The nanobody covers a largely helical surface of an HPt domain-containing protein from Ruegeria. One side of this surface is a helix near the N terminus, bearing both hydrophobic and long polar side chains, and the other is the end of a later helix and the loop that follows it.

Target sequence: MTQTPENIQIYERKLQILRQKFIEGLHTRILTLEQYAIEFRTGENNHEVLDAIRRECHKLAGVAASFGFPDIGSRASEIDTAITSGTMTRDGVSESLEDLMNEMEDLLDNAQTNS

Starting nanobody (VHH, 122 residues): QVQLVESGGGLVQAGGSLRLSCAASGSTISTYPMGWYRQAPGKQRELVAVITGDGITFYADSVEGRSTISSDNAKNTVYLQLSSLKPEDTAVYYCNALRYVGPFTTEVEQYWGQGTQVTVSS

A model of the two together, with the target as the first chain:
């Protein structure tokens, strides 16, 4: 078998560590998004909450697809884009955010089952 | 499937600088860990720099302090800025995109460009 050069092996290990940290952190991301969803539904300062949702989705979109979770990445990117462009209604944002959180919970449940 | 095209290589004097570009099509670069690798004649391909979709970077020791990897999501392009170039930096430089094949495996697929030649004269 062809040996992988040492610095490529180091990179692959670092990437696996970052991926594992992403998976371990899913519960915290779900709680953050749930809190924003509650604030968005019940609060009067919706612009600040909406931007917070957008920023979380932006971060999530960039990392989730890279680590093999393209459905999560795509939904997060859709929410980020829709908020940025103003093309989604308030109900549309809430529904998409719930769908995203459900997908994240499903991933977390599957990771626990396979552990 | 992502397709990668490198550009920006050429002949440069030692101590000079060069910016390499990797234009991607078929997929968005923010969905991949992106990397630059190089291969000098008679040597194995080695990592130069990596940037993840969330902006975390990693550099090989041989170029740390002399290189910057960056991305421009609007242009779907990854850059490698090399400075203080040495004859030892002479190589074909390749762009790379990496993806995991599924959510519960460490198996990856990699996509490579055709490479761009960098030649550093003394």

Residues are numbered sequentially along each chain, with no antibody numbering scheme, and all mutations are in the binder. Every structure and binding outcome described here is a computational prediction, not a measurement. At the outset, the binder's framework and CDR2 lie along the target's N-terminal helix, CDR1 meets target S66, and CDR3 reaches target R19, F67 and F69.

The first mutant, P33L in CDR1, ranks far higher than the starting design and becomes the best design so far. Proline lies against target L15 and S66, whereas leucine touches S66 and F67. The pose shifts, bringing binder V50 onto target L15 and binder D54 into a salt bridge with target R29. The longer, more flexible hydrophobic side chain probably fits this largely apolar patch better.

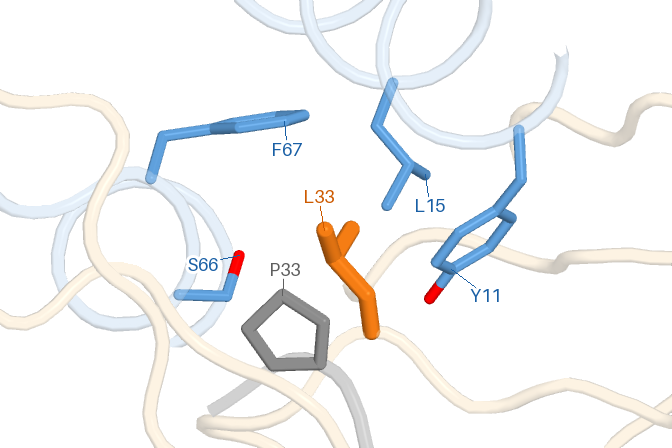
P33L is shown near target Y11, L15, S66 and F67, with the old side chain in gray, the new one in orange and target residues in blue. The close-ups each come from a single predicted structure, whose polar contacts are dashed; a bond that most other predictions lack is treated as absent in the text.

Combining T31G, L33P and Y100F reduces predicted binding. Glycine gives up the backbone hydrogen bond from binder T31 to target S66, and proline again lacks leucine's contact with target F67. Binder F100 stays against target R19 and F67 but loses tyrosine's backbone bond to S66. Reversing the earlier gain is a plausible cause, although the three effects cannot be separated.

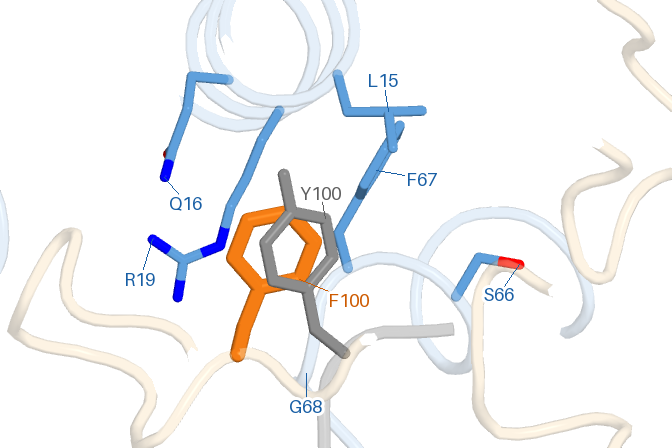
Y100F is shown with target L15, Q16, R19, S66 and F67.

With T52D, F58W and T105V, the design ranks far lower, and no reliable complex is predicted. Beforehand, binder T52 touches target F67, binder F58 rests on target K14 and L18, and the backbone of binder T105 bonds to target R19. A charge beside an aromatic ring or an oversized indole could each be disruptive.

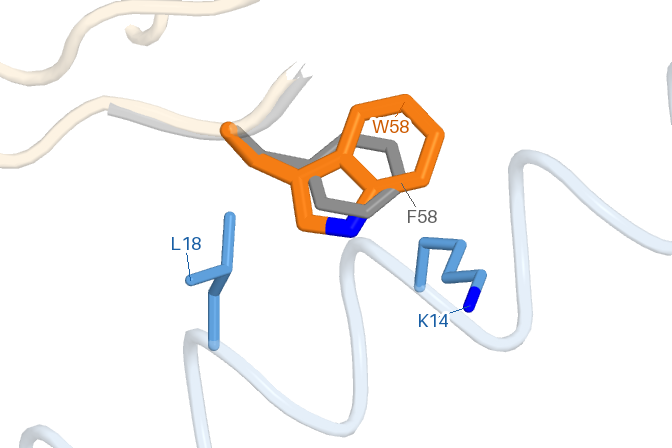
F58W is overlaid on the earlier design's pose beside target K14 and L18.

T52H with F58D leaves predicted binding essentially unchanged, and the pair is not kept. Histidine trades threonine's contact with target F67 for a hydrogen bond to target Y11. Aspartate loses the ring's contact with target L18 but touches Y11 and forms a salt bridge with target K14. In the shifted pose, polar gains appear to offset lost hydrophobic contact.

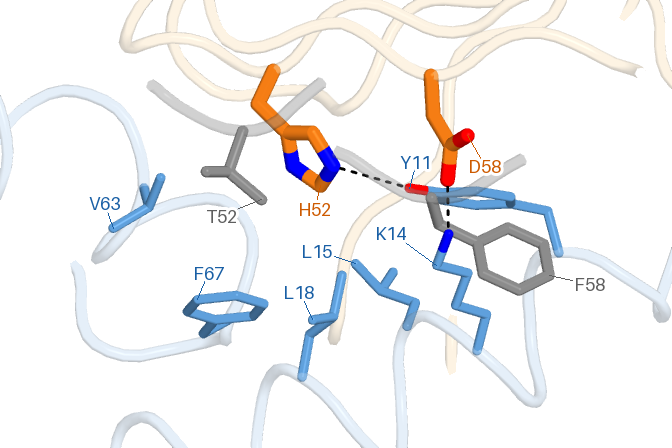
T52H and F58D are shown with target Y11, K14, L18 and F67.

The CDR2 mutant V50E is expected to be a much weaker binder. Valine sits against target L15, while glutamate lies along target K14 without forming a salt bridge, and binder L33 is displaced from target S66 and F67. A carboxylate is probably costly to accommodate beside this hydrophobic part of the helix.

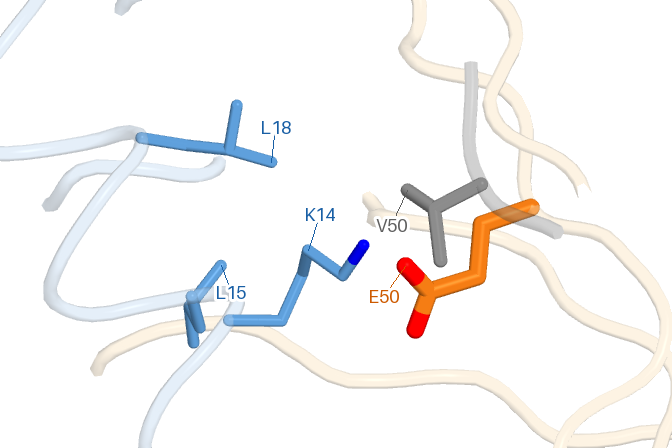
V50E is shown with target K14, L15 and L18.

G53P together with Y100F improves predicted binding, and both mutations are carried forward. Glycine makes no consistent contact, but proline settles against target G62, V63 and S66 and may also stiffen CDR2. Binder F100 keeps tyrosine's contacts with target R19 and F67 and its backbone bond to S66, while adding target L15. Either mutation could contribute.

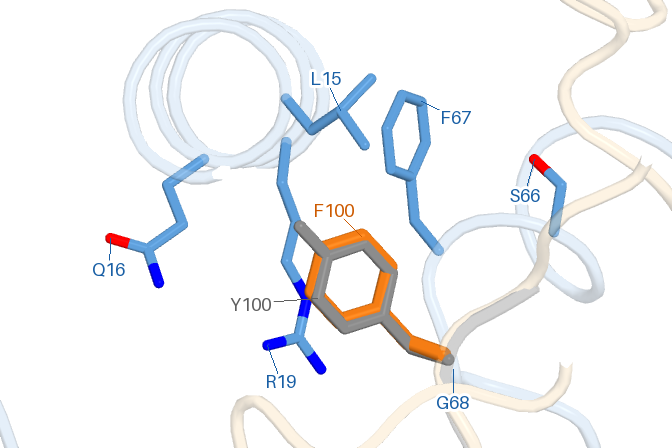
Y100F is shown among target L15, R19, S66 and F67.

D54Y underperforms this new design in silico by a wide margin. Aspartate pairs with target R29 and touches target V63; tyrosine keeps V63 and reaches target K59, but cannot form the salt bridge. Distant contacts with target N7 and N114 also disappear. The added ring surface seems a poor exchange for a negative charge near two basic residues.

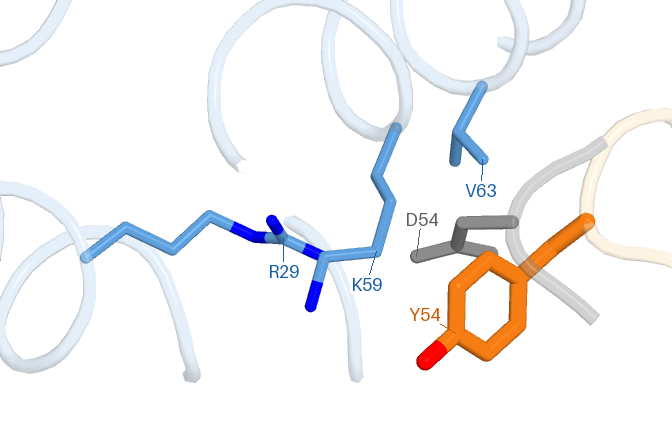
D54Y is shown with target R29, K59 and V63.

Predicted binding is about the same after N96I, which is not retained. Asparagine only grazes target Y11, and isoleucine makes no lasting contact. The pose moves, adding contacts with target A65 and Q16, but this CDR3 position appears to contribute little directly.

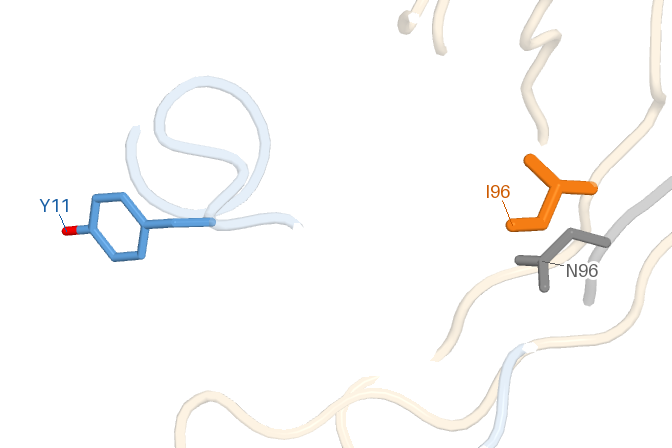
N96I is shown near target Y11.

Y32G ranks far lower and yields no dependable pose. The tyrosine merely brushes target S66, so its contacts do not explain the result. It may instead support the shape of CDR1, which glycine would leave more flexible between binder T31 and L33.

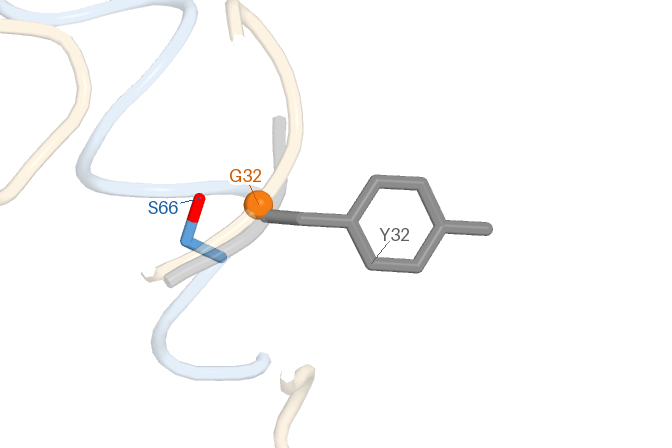
Y32G is shown near target S66.

For N96G with F100L, predicted binding is sharply reduced, and the complex cannot be modelled with confidence. Binder N96 hardly reaches the target, whereas F100 lies among target L15, R19 and F67. Leucine may replace that flat ring poorly, or glycine may loosen the base of CDR3.

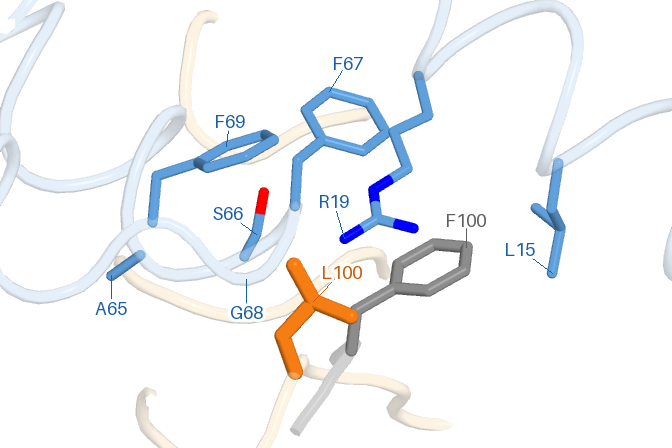
F100L is overlaid on the earlier design's pose near target L15, R19, S66 and F67.

The mutant carrying F100Y and V108L ranks lower than the best design so far. Tyrosine retains the contacts with target R19, S66 and F67 and gains a hydrogen bond to the backbone of target Q16, but loses target L15. Leucine reaches target E12, where valine has no steady partner. The additional contacts bring no net predicted benefit.

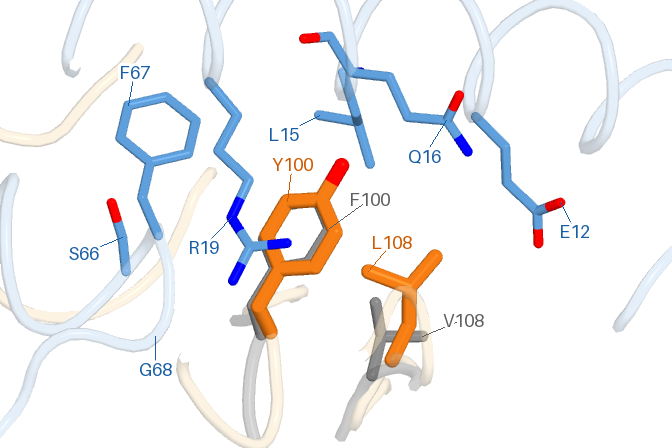
F100Y and V108L are shown with target E12, L15, Q16, R19 and F67.

A far weaker binder is expected from Y32G, P53N and T106V, for which no credible pose emerges. The mutations remove the proline that meets target G62, V63 and S66, the threonine that meets target Q16, and the CDR1 tyrosine. Because Y32G has a similar effect alone, this mutant says little about the other two.

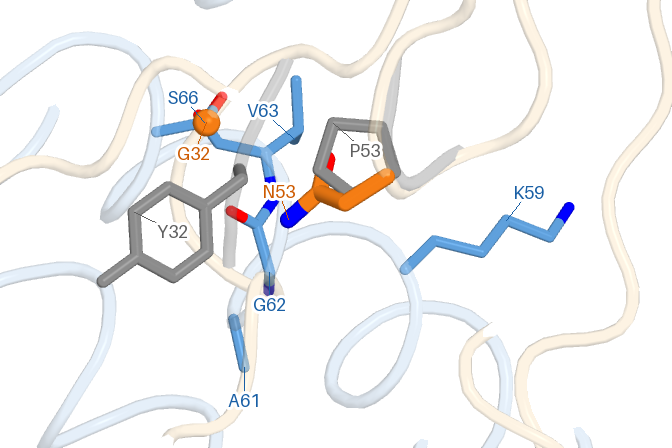
P53N and Y32G are overlaid on the earlier design's pose near target G62, V63 and S66.

D54T lowers predicted binding. Threonine loses the salt bridge with target R29 and makes only glancing contact with target K59 and V63, while binder L33 comes away from target F67. Both a small and a large neutral replacement thus rank below aspartate, suggesting that its charge matters in this pose.

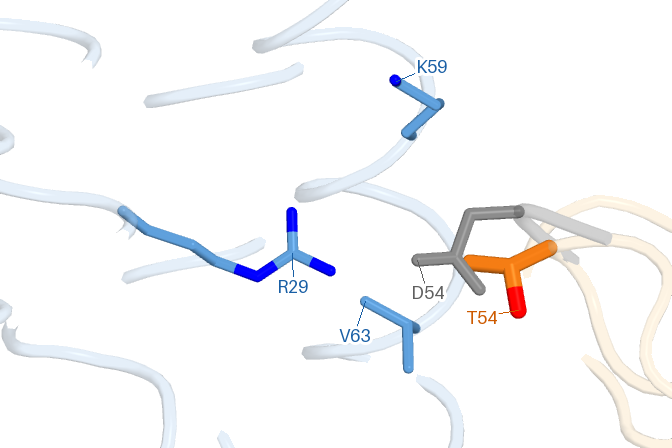
D54T is shown with target R29, K59 and V63.

S30Y, R99Y and F100I together underperform severely in silico, leaving no trustworthy pose. Binder S30 originally skims target G62, binder R99 lies against target S66, and binder F100 fills the site beside target F67. Two new rings may crowd the helix end, and branched isoleucine may suit that site poorly, but no single cause can be assigned.

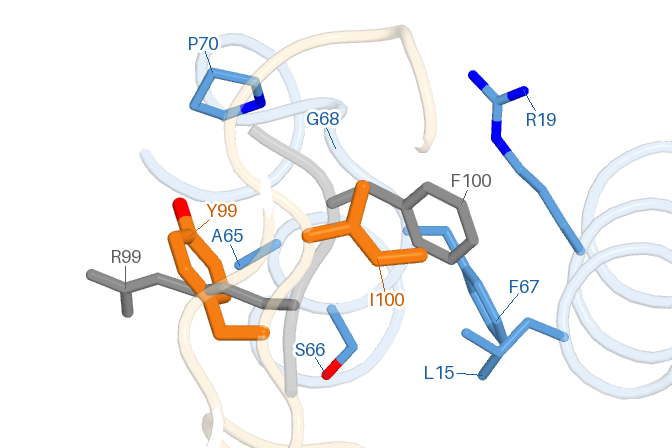
F100I and R99Y are shown with target L15, R19, S66 and F67.

The combination of L98S, F100Y and V108L outperforms the best design so far in silico and replaces it. Serine gives up leucine's contact with target L15, binder Y100 keeps all of phenylalanine's contacts, and binder L108 has no steady partner. As the pose shifts, binder L33 leaves target F67, and framework residues Y37, Q44 and L47 meet target I8, P5 and N7, respectively. Since F100Y and V108L rank lower without it, L98S makes the difference in this background. The smaller side chain may let the nanobody settle more comfortably against the helix.

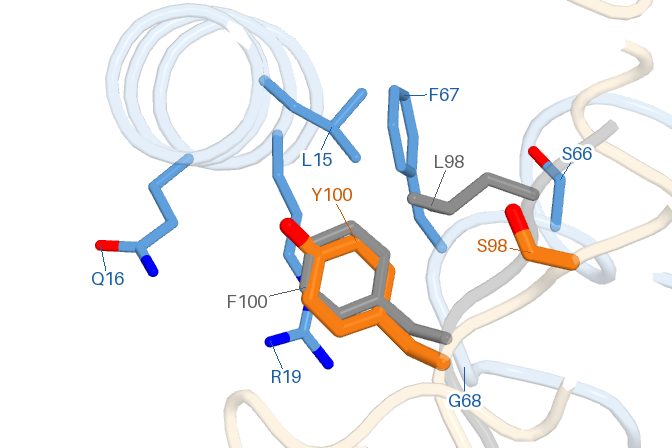
F100Y and L98S are shown with target L15, R19, S66 and F67.

T31Q, Y100W and P103H greatly reduce predicted binding. Glutamine loses threonine's backbone bond to target S66 and its close contact with target A65. Tryptophan keeps tyrosine's contacts and adds target Q16, while histidine stays on target F69 and adds hydrogen bonds to target R19, G68 and D71. These CDR3 gains may fail to compensate for the loosened CDR1 and the lost framework contacts with target N7 and I8.

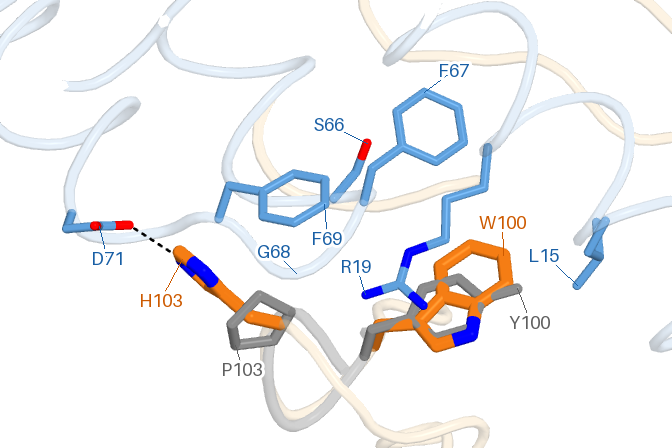
Y100W and P103H are shown with target R19, F67, G68, F69 and D71.

The best design overall carries P33L, G53P, L98S and V108L, with position 100 restored to tyrosine. It ranks far higher than the starting nanobody, and its interface is predicted with confidence.

Final nanobody: QVQLVESGGGLVQAGGSLRLSCAASGSTISTYLMGWYRQAPGKQRELVAVITPDGITFYADSVEGRSTISSDNAKNTVYLQLSSLKPEDTAVYYCNASRYVGPFTTELEQYWGQGTQVTVSS

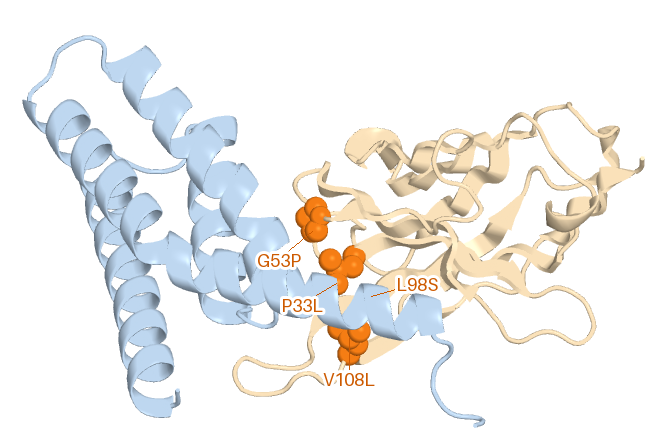
The whole final complex is shown with the target in pale blue, the binder in pale orange and the side chains that differ from the start as orange spheres.

On this target, the predictions favor hydrophobic side chains along the helix bearing Y11, L15 and L18: leucine at binder position 33 and valine at 50, with room left by a small residue at 98. Binder F58 also covers this helix, although a polar pair at 52 and 58 does about as well. At the other helix end, the best design places proline at binder position 53 against target G62, V63 and S66, and bonds to the backbone of S66 through binder residues 31 and 100. Phenylalanine or tyrosine at 100 suits the site between target L15, R19 and F67, while the CDR3 backbone holds R19.

Aspartate is preferred at binder position 54, even though its salt bridge with target R29 is absent from the final model. The changes to avoid are glutamate at 50, a neutral threonine or tyrosine at 54, and glycine in place of binder Y32. Leucine, isoleucine and tryptophan at 100 appear only in low-ranking combinations, so the case against them is less certain. Throughout, the predictions appear to reward the fit of the whole nanobody more than the addition of individual contacts.